# Fitting a nanobody to a surface of charges and aromatic rings

The site on this DUF3349 domain-containing protein from Pseudomonas mixes acidic and basic side chains with tyrosine rings and small hydrophobic patches. That poses a chemical problem. Covering the oily parts can also strip water from nearby charges, so a binder has to supply both a close fit and polar partners in the appropriate places.

Every structure and outcome here is a model's prediction, plausible but untested by experiment.

Target sequence: MPIGTELDASLADVLSMLKRAFPNGVSPTDYRPLLAALYEHLSDRNLANVISQLTHKDPDLVLNEIYEAVTCKKPKAQDIASLARLLNHHGASETLADT

Starting nanobody: EVQLVESGGGLVQPGGSLRLSCAASGFTISEYHMSWVRQAPGKGLEWIGRIGISGRTHYNPSLKSLVTISRDNSKNTLYLQMNSLRAEDTATYYCATGVGEYHPDYGGGYWGQGTTVTVSS

A model of the two together, with the target as the first chain:
Amino acid sequence: MPIGTELDASLADVLSMLKRAFPNGVSPTDYRPLLAALYEHLSDRNLANVISQLTHKDPDLVLNEIYEAVTCKKPKAQDIASLARLLNHHGASETLADT
Amino acid sequence: EVQLVESGGGLVQPGGSLRLSCAASGFTISEYHMSWVRQAPGKGLEWIGRIGISGRTHYNPSLKSLVTISRDNSKNTLYLQMNSLRAEDTATYYCATGVGEYHPDYGGGYWGQGTTVTVSS
């Protein structure tokens, strides 16, 4: 799925799960840990598109932020794990299985 | 001090198999998403796939049936298994951190120097 296209049905389910996990939006402190946690489960293009829809950021900007979050701006492992647990509480394991 | 060193390249006949290695030093490979990328002569970089921290893999859809990425954390080494090799698989193969399908040339991570695979009869 190219960058900047509409989400397919499985990614729409991922977006819905993320909206439940972050009903007031994603805080600046949670943003990079969220990207790092999701990078395990989604392709580069799918993650960029989902996060673009969630945050209303340009998908090319999001893609660059994803690569930063897994390299030079990598969050602490504890913060990534905490985000992963939050997502699993909202059904991430099943929601992300088809991505 | 960070270093990635690819090895295992060479001449292989069509239909053959080859396993490439990428030995890492200066960092712990299991803490990063690690990618394989290749560059055929006269072509741009092509992302092959990556292995995540949990060990989950993601592949370029056009190569998915031909390649397998794995790692051995005790040796701090990444592997690329290639099967049913064809002439178009002739390339220099690199391991890297932080690169993916849309940015196989992203420069924010660590890169190896490459190992050359030639598929020829």

Residues are numbered sequentially along each chain, without an antibody numbering scheme. Each mutant is made from the incumbent, the best design so far, and ranked against it.

## Across the three binding loops

A mutant carrying R56T, Y102M and Y106L has lower predicted affinity than the starting design. Originally, binder R56 rests against target H41, Y102 against target I3, R45 and L63, and Y106 against target Y67. The mutant cannot be placed reliably. Losing two broad rings may cost packing, but the mutations cannot be judged separately.

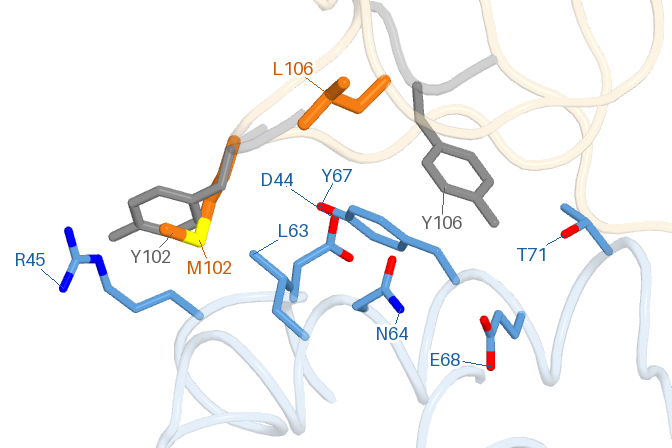
Y102M and Y106L near target R45, L63 and Y67, with old side chains in gray, new ones in orange and target residues in blue. The close-ups each come from a single predicted structure, whose polar contacts are dashed; only those that persist from model to model count as bonds in the text.

With R50G, V99I and G100W in place, predicted binding falls. Binder R50 normally forms a salt bridge with target D44 and hydrogen bonds to target Y39 and L42, while V99 and G100 only graze the surface. No dependable pose emerges. Either removing the arginine or crowding CDR3 could be responsible.

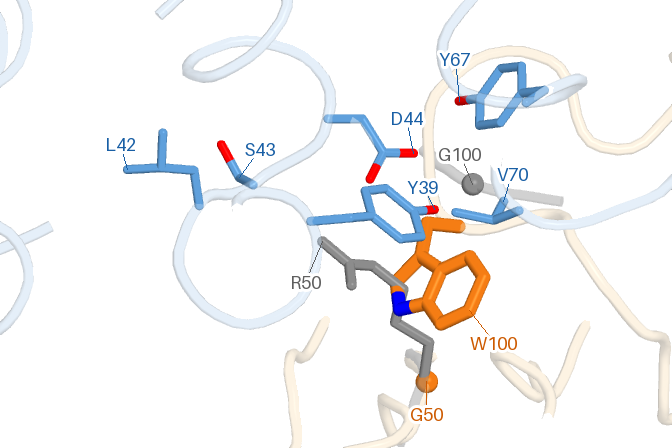
R50G and G100W, overlaid on the incumbent's pose near target Y39, D44 and Y67.

Y32N appears to improve binding in the model, and this mutant becomes the incumbent. Both side chains merely brush target K74. Elsewhere, binder H33 gains a hydrogen bond to target E40, E101 settles against the like-charged target D44, and E31 loses its backbone hydrogen bond to target K74. These mixed changes do not clearly explain the gain.

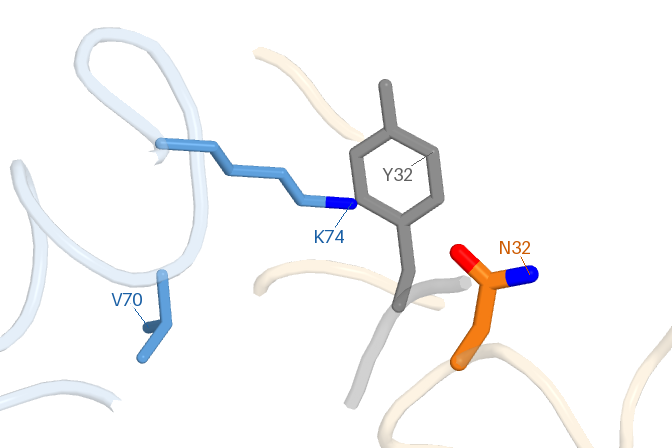
Y32N beside target V70 and K74.

## CDR2 and the acidic patch

After R50S, computed binding deteriorates sharply. The arginine lies against target Y39, hydrogen bonds to its side chain and to the backbones of target Y39 and L42, and pairs with target D44. The serine mutant has no trustworthy pose, probably because a short, neutral side chain supplies neither the reach nor the charge.

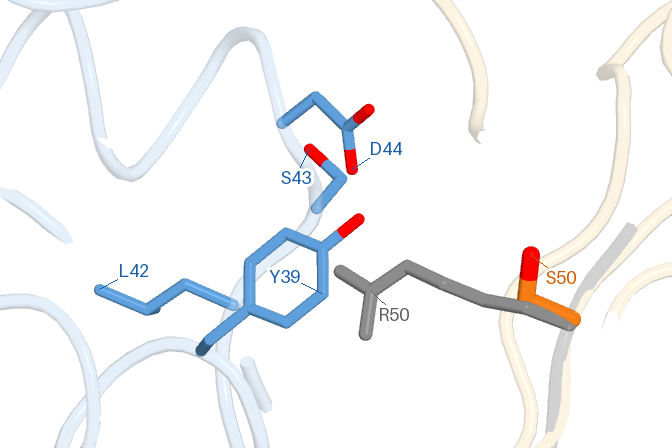
R50S, overlaid on the incumbent's pose near target Y39, L42 and D44.

Relative to the incumbent, G52S is predicted to strongly disfavor complex formation. Binder G52 hardly meets target E40, yet adding a small side chain leaves the complex poorly defined. The loop may need glycine's flexibility, or simply the space it leaves.

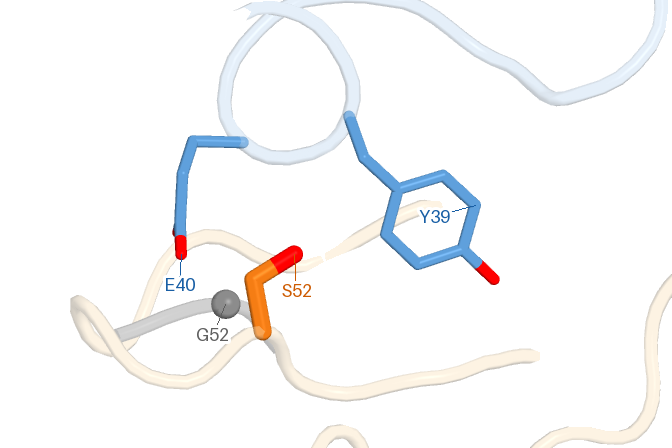
G52S beside target Y39 and E40.

The mutant combining R56L, E101R and Y102T has a far looser modelled hold on the target. In the incumbent, R56 touches target H41 and hydrogen bonds to the backbone of target L96, E101 forms a salt bridge with target R45, and Y102 covers target I3, R45 and L63. The new contacts are uncertain. Placing arginine near target R45 could cause repulsion, although the other mutations also remove interacting groups.

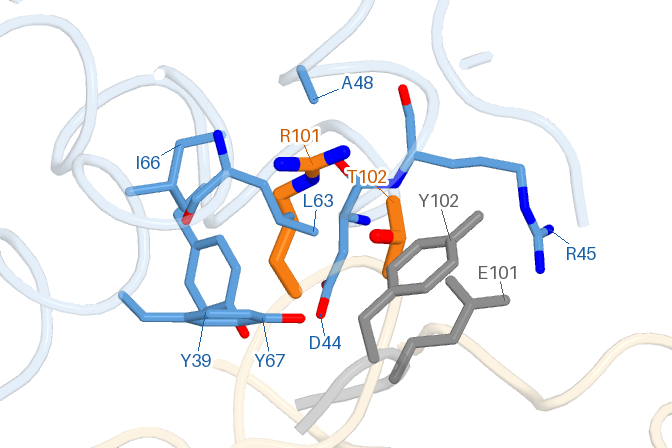
E101R and Y102T, overlaid on the incumbent's pose near target D44, R45 and L63.

R56G on its own decreases predicted affinity. Glycine keeps no stable contact with the target, giving up arginine's packing on target H41 and its hydrogen bond to target L96. A side chain here therefore seems useful.

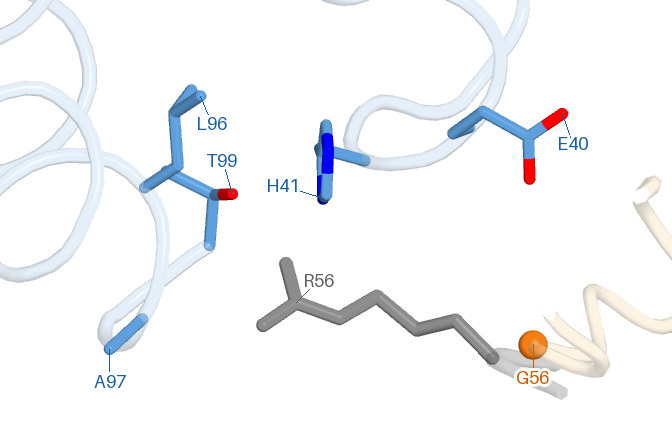
R56G near target E40, H41 and L96.

With I53K in place, expected binding drops. Both residues hydrogen bond to target E40 through their backbone, so the contacts leave the decline unexplained. Lysine gains no salt bridge, a reminder that nearby opposite charges do not automatically pair.

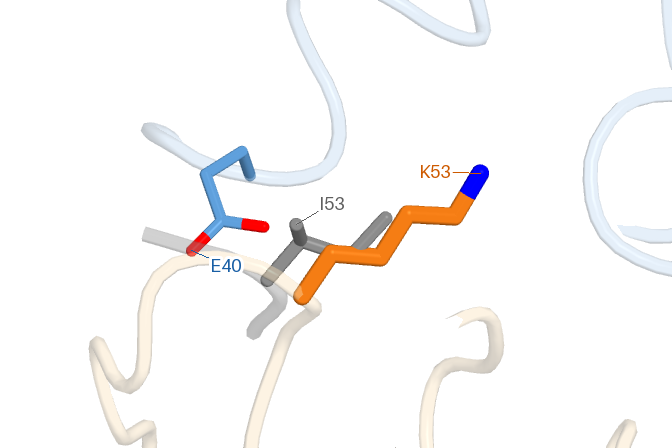
I53K beside target E40.

## CDR1 and CDR3 along the target's helices

H33F is predicted to improve binding, and it joins Y32N in the incumbent. Histidine lies against target Y39 and E40 and hydrogen bonds to the latter. Phenylalanine gives up that bond but extends the packing to target V70, suggesting that a larger, less polar ring fits this patch better. Elsewhere, binder E31 regains its bond to target K74 and Y106 gains one to target T71, while H58 loses its bond to the backbone of target E40.

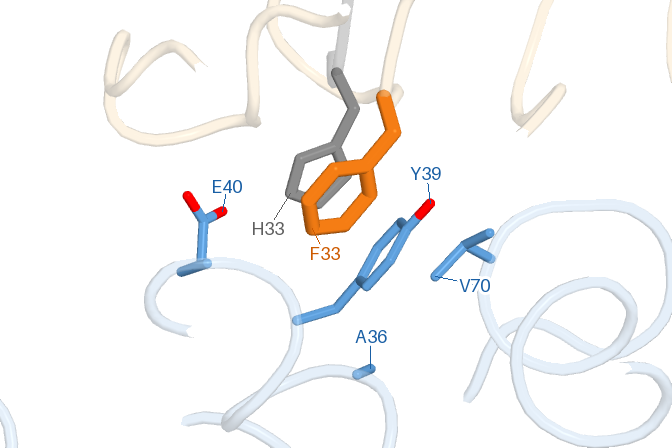
H33F among target A36, Y39, E40 and V70.

After I53W, H103Y and G109K, modelled binding deteriorates greatly. Beforehand, the I53 backbone bonds to target E40, H103 sits against target L63 and Y67, and G109 skims target T71. All three replacements are larger, so crowding is plausible, but there is no reliable pose to show where.

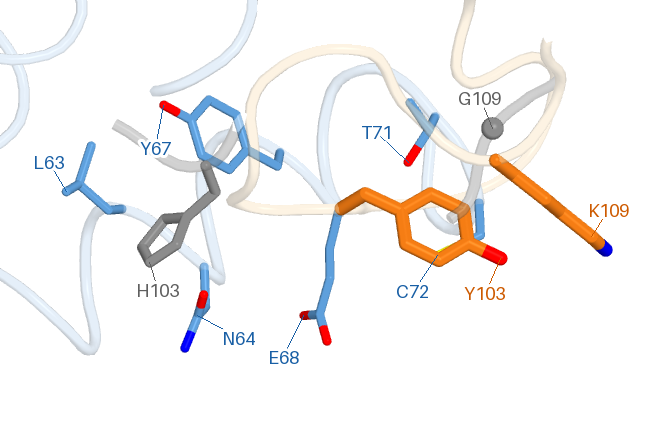
H103Y and G109K, overlaid on the incumbent's pose near target L63, Y67 and T71.

In the model, G98N seems to disfavor complex formation heavily. Binder G98 makes only glancing contact with target Y67, V70 and T71, and the asparagine mutant cannot be positioned with confidence. As at binder position 52, glycine may permit a close approach or a particular loop shape.

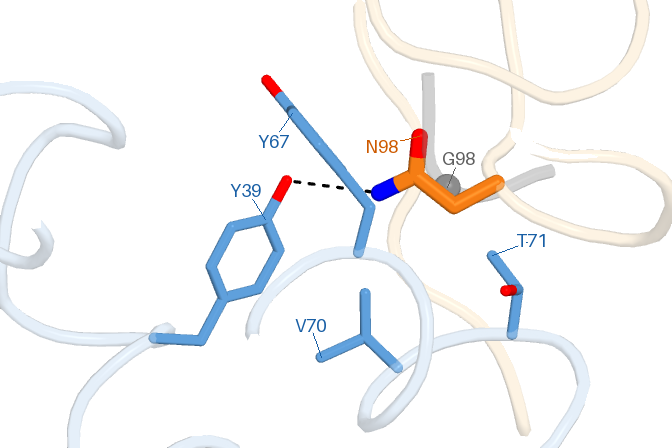
G98N near target Y67, V70 and T71.

Judged against the incumbent, the mutant with N32I, T97E and Y102P has a much looser predicted hold. Binder N32 by now hydrogen bonds to target K74, T97 grazes target T71, and Y102 adds a backbone bond with target Y67 to its broad packing. The mutant's placement is unresolved. Proline removes both the aromatic ring and a backbone NH, though the lost amide or added charge could also matter.

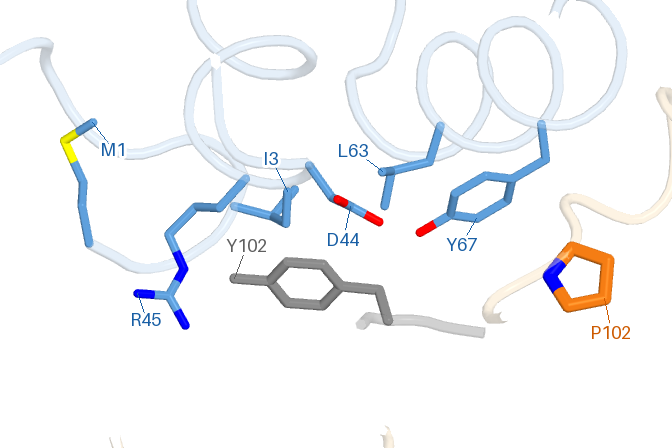
Y102P, overlaid on the incumbent's pose near target I3, R45, L63 and Y67.

N32D lowers computed affinity. Asparagine's hydrogen bond to target K74 becomes a salt bridge, but binder E31 loses its bond to that same lysine. Binder Y102 also leaves target I3, and Y106 loses its bond to target T71. The new charge pair apparently fails to repay these losses.

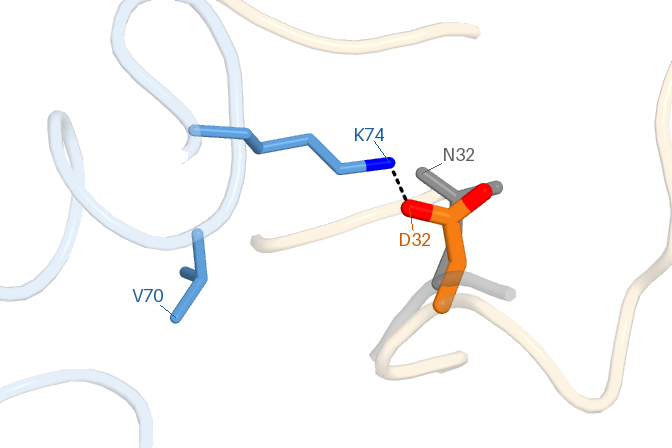
N32D beside target V70 and K74.

With F33S in place, predicted binding falls steeply. Phenylalanine spans target Y39, E40 and V70, whereas serine reaches only Y39. The small side chain probably leaves much of the patch uncovered.

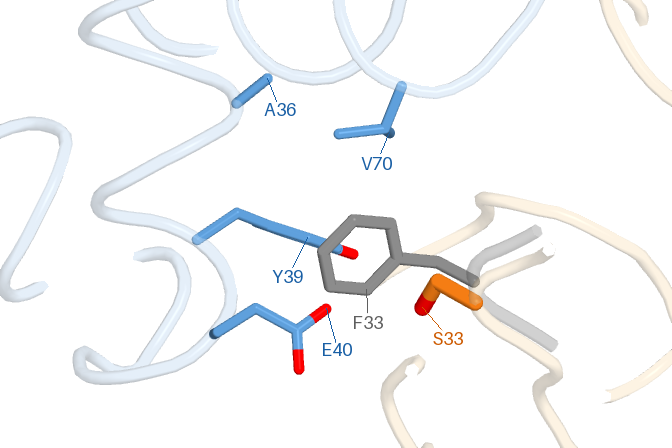
F33S among target A36, Y39, E40 and V70.

F33M appears to impair modelled binding severely. Methionine also keeps only target Y39, and the bonds from binder E31 and Y106 disappear, although R56 and H58 gain bonds to the target backbone. Hydrophobicity alone seems insufficient here, and the flat shape of a ring probably matters.

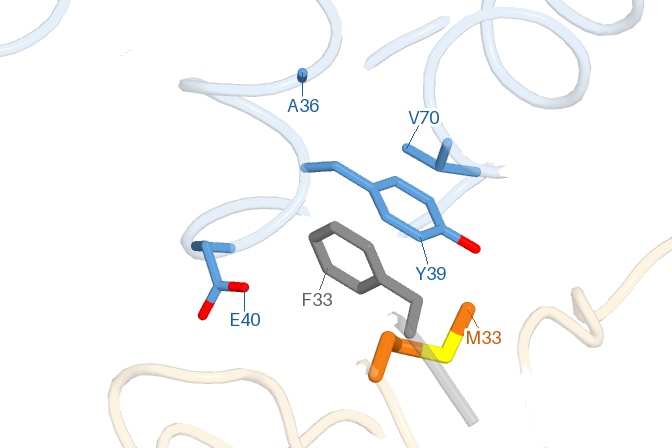
F33M among target A36, Y39, E40 and V70.

After G108D, expected binding deteriorates. Glycine lightly touches target T71 and C72, while aspartate brushes only C72. Binder H103 loses its packing on target Y67, and Y106 trades target T71 for N64. The cost may come from disturbing neighbors in CDR3.

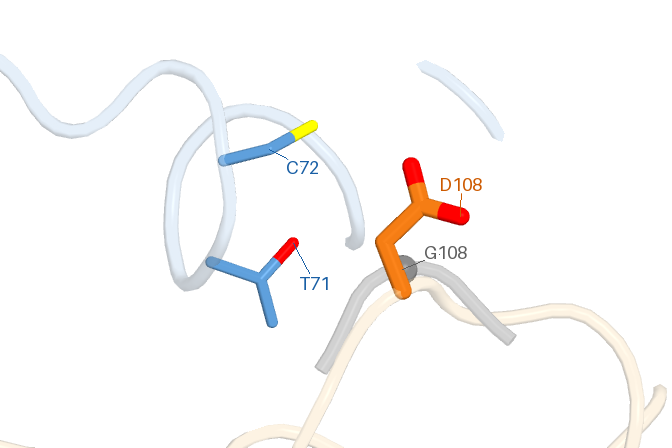
G108D beside target T71 and C72.

## Around target Y39 and E40

Together, F33Y, R56N and V99A are predicted to favor complex formation, and all three enter the incumbent. Binder Y33 keeps the ring's packing on target Y39, E40 and V70, and adds hydrogen bonds to the side chain of target E40 and the backbones of target A36 and E40. Binder N56 retains arginine's bond to the E40 backbone, shifts its packing from target H41 to E40, and bonds to that glutamate through its own backbone.

Binder G55 also gains a backbone bond to target E40, while the S54 side chain loses its bond. Neither valine nor alanine at binder position 99 makes lasting contact. The richer network around the glutamate plausibly explains the gain, but no single mutation can take the credit.

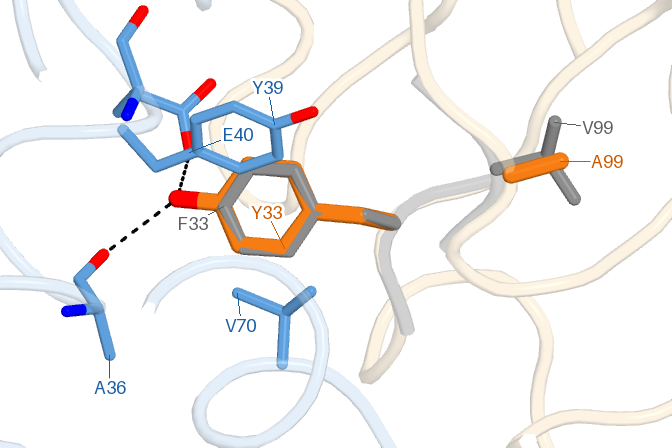
F33Y and V99A, shown with target A36, Y39, E40 and V70.

The mutant with R50K, Y102F and G108I has a far looser computed hold than the incumbent, and no dependable pose. Lysine keeps the charge but lacks the branched group with which R50 engages target Y39, L42 and D44. Phenylalanine cannot make Y102's side-chain hydrogen bond to target R45, and isoleucine adds bulk beside target T71 and C72. Any of these could contribute.

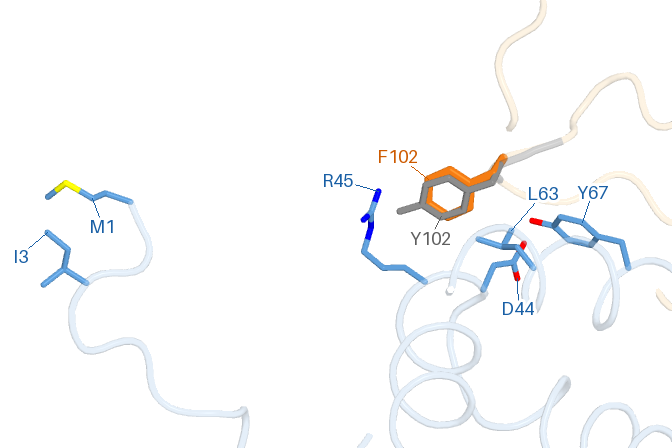
Y102F near target M1, I3, R45 and L63.

## What this surface asks of a binder

The best design in the series carries Y32N, H33Y, R56N and V99A relative to the start. It ranks far above the starting nanobody, and its interface is predicted with confidence.

Final sequence: EVQLVESGGGLVQPGGSLRLSCAASGFTISENYMSWVRQAPGKGLEWIGRIGISGNTHYNPSLKSLVTISRDNSKNTLYLQMNSLRAEDTATYYCATGAGEYHPDYGGGYWGQGTTVTVSS

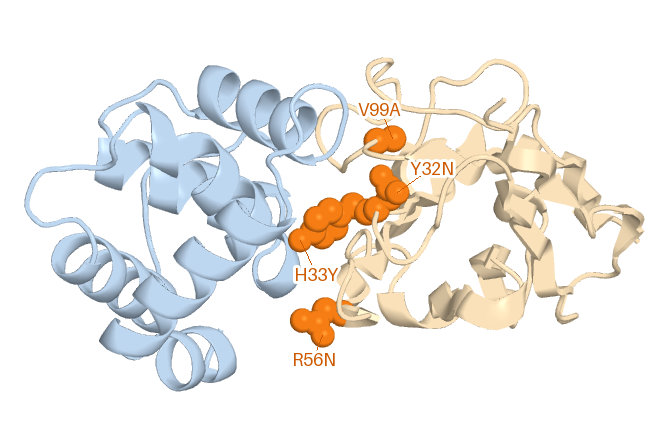
The final complex, with the target in pale blue, the binder in pale orange and side chains that differ from the start as orange spheres.

The predictions favor an aromatic ring at binder position 33, spanning target Y39, E40 and V70, with tyrosine adding hydrogen bonds in the best design. They also favor arginine at binder position 50 to engage target D44 and the nearby backbone. Binder residues 53 to 56 meet target E40 largely through their own backbone, so this acid can be accommodated by neutral partners.

Elsewhere on the binder, neutral asparagine is preferred to tyrosine or aspartate at 32, and position 56 seems to benefit from a side chain that can hydrogen bond. In CDR3, E101 sits against target D44, Y102 covers target I3, R45 and L63, and H103 and Y106 lie against target Y67. Keeping these four is the cautious choice, since they are only mutated in combinations.

The predictions argue against shrinking binder R50, replacing the ring at 33, or adding side chains at glycines 52, 98 and 108. They also discourage adding a charge merely because its opposite lies nearby on the target.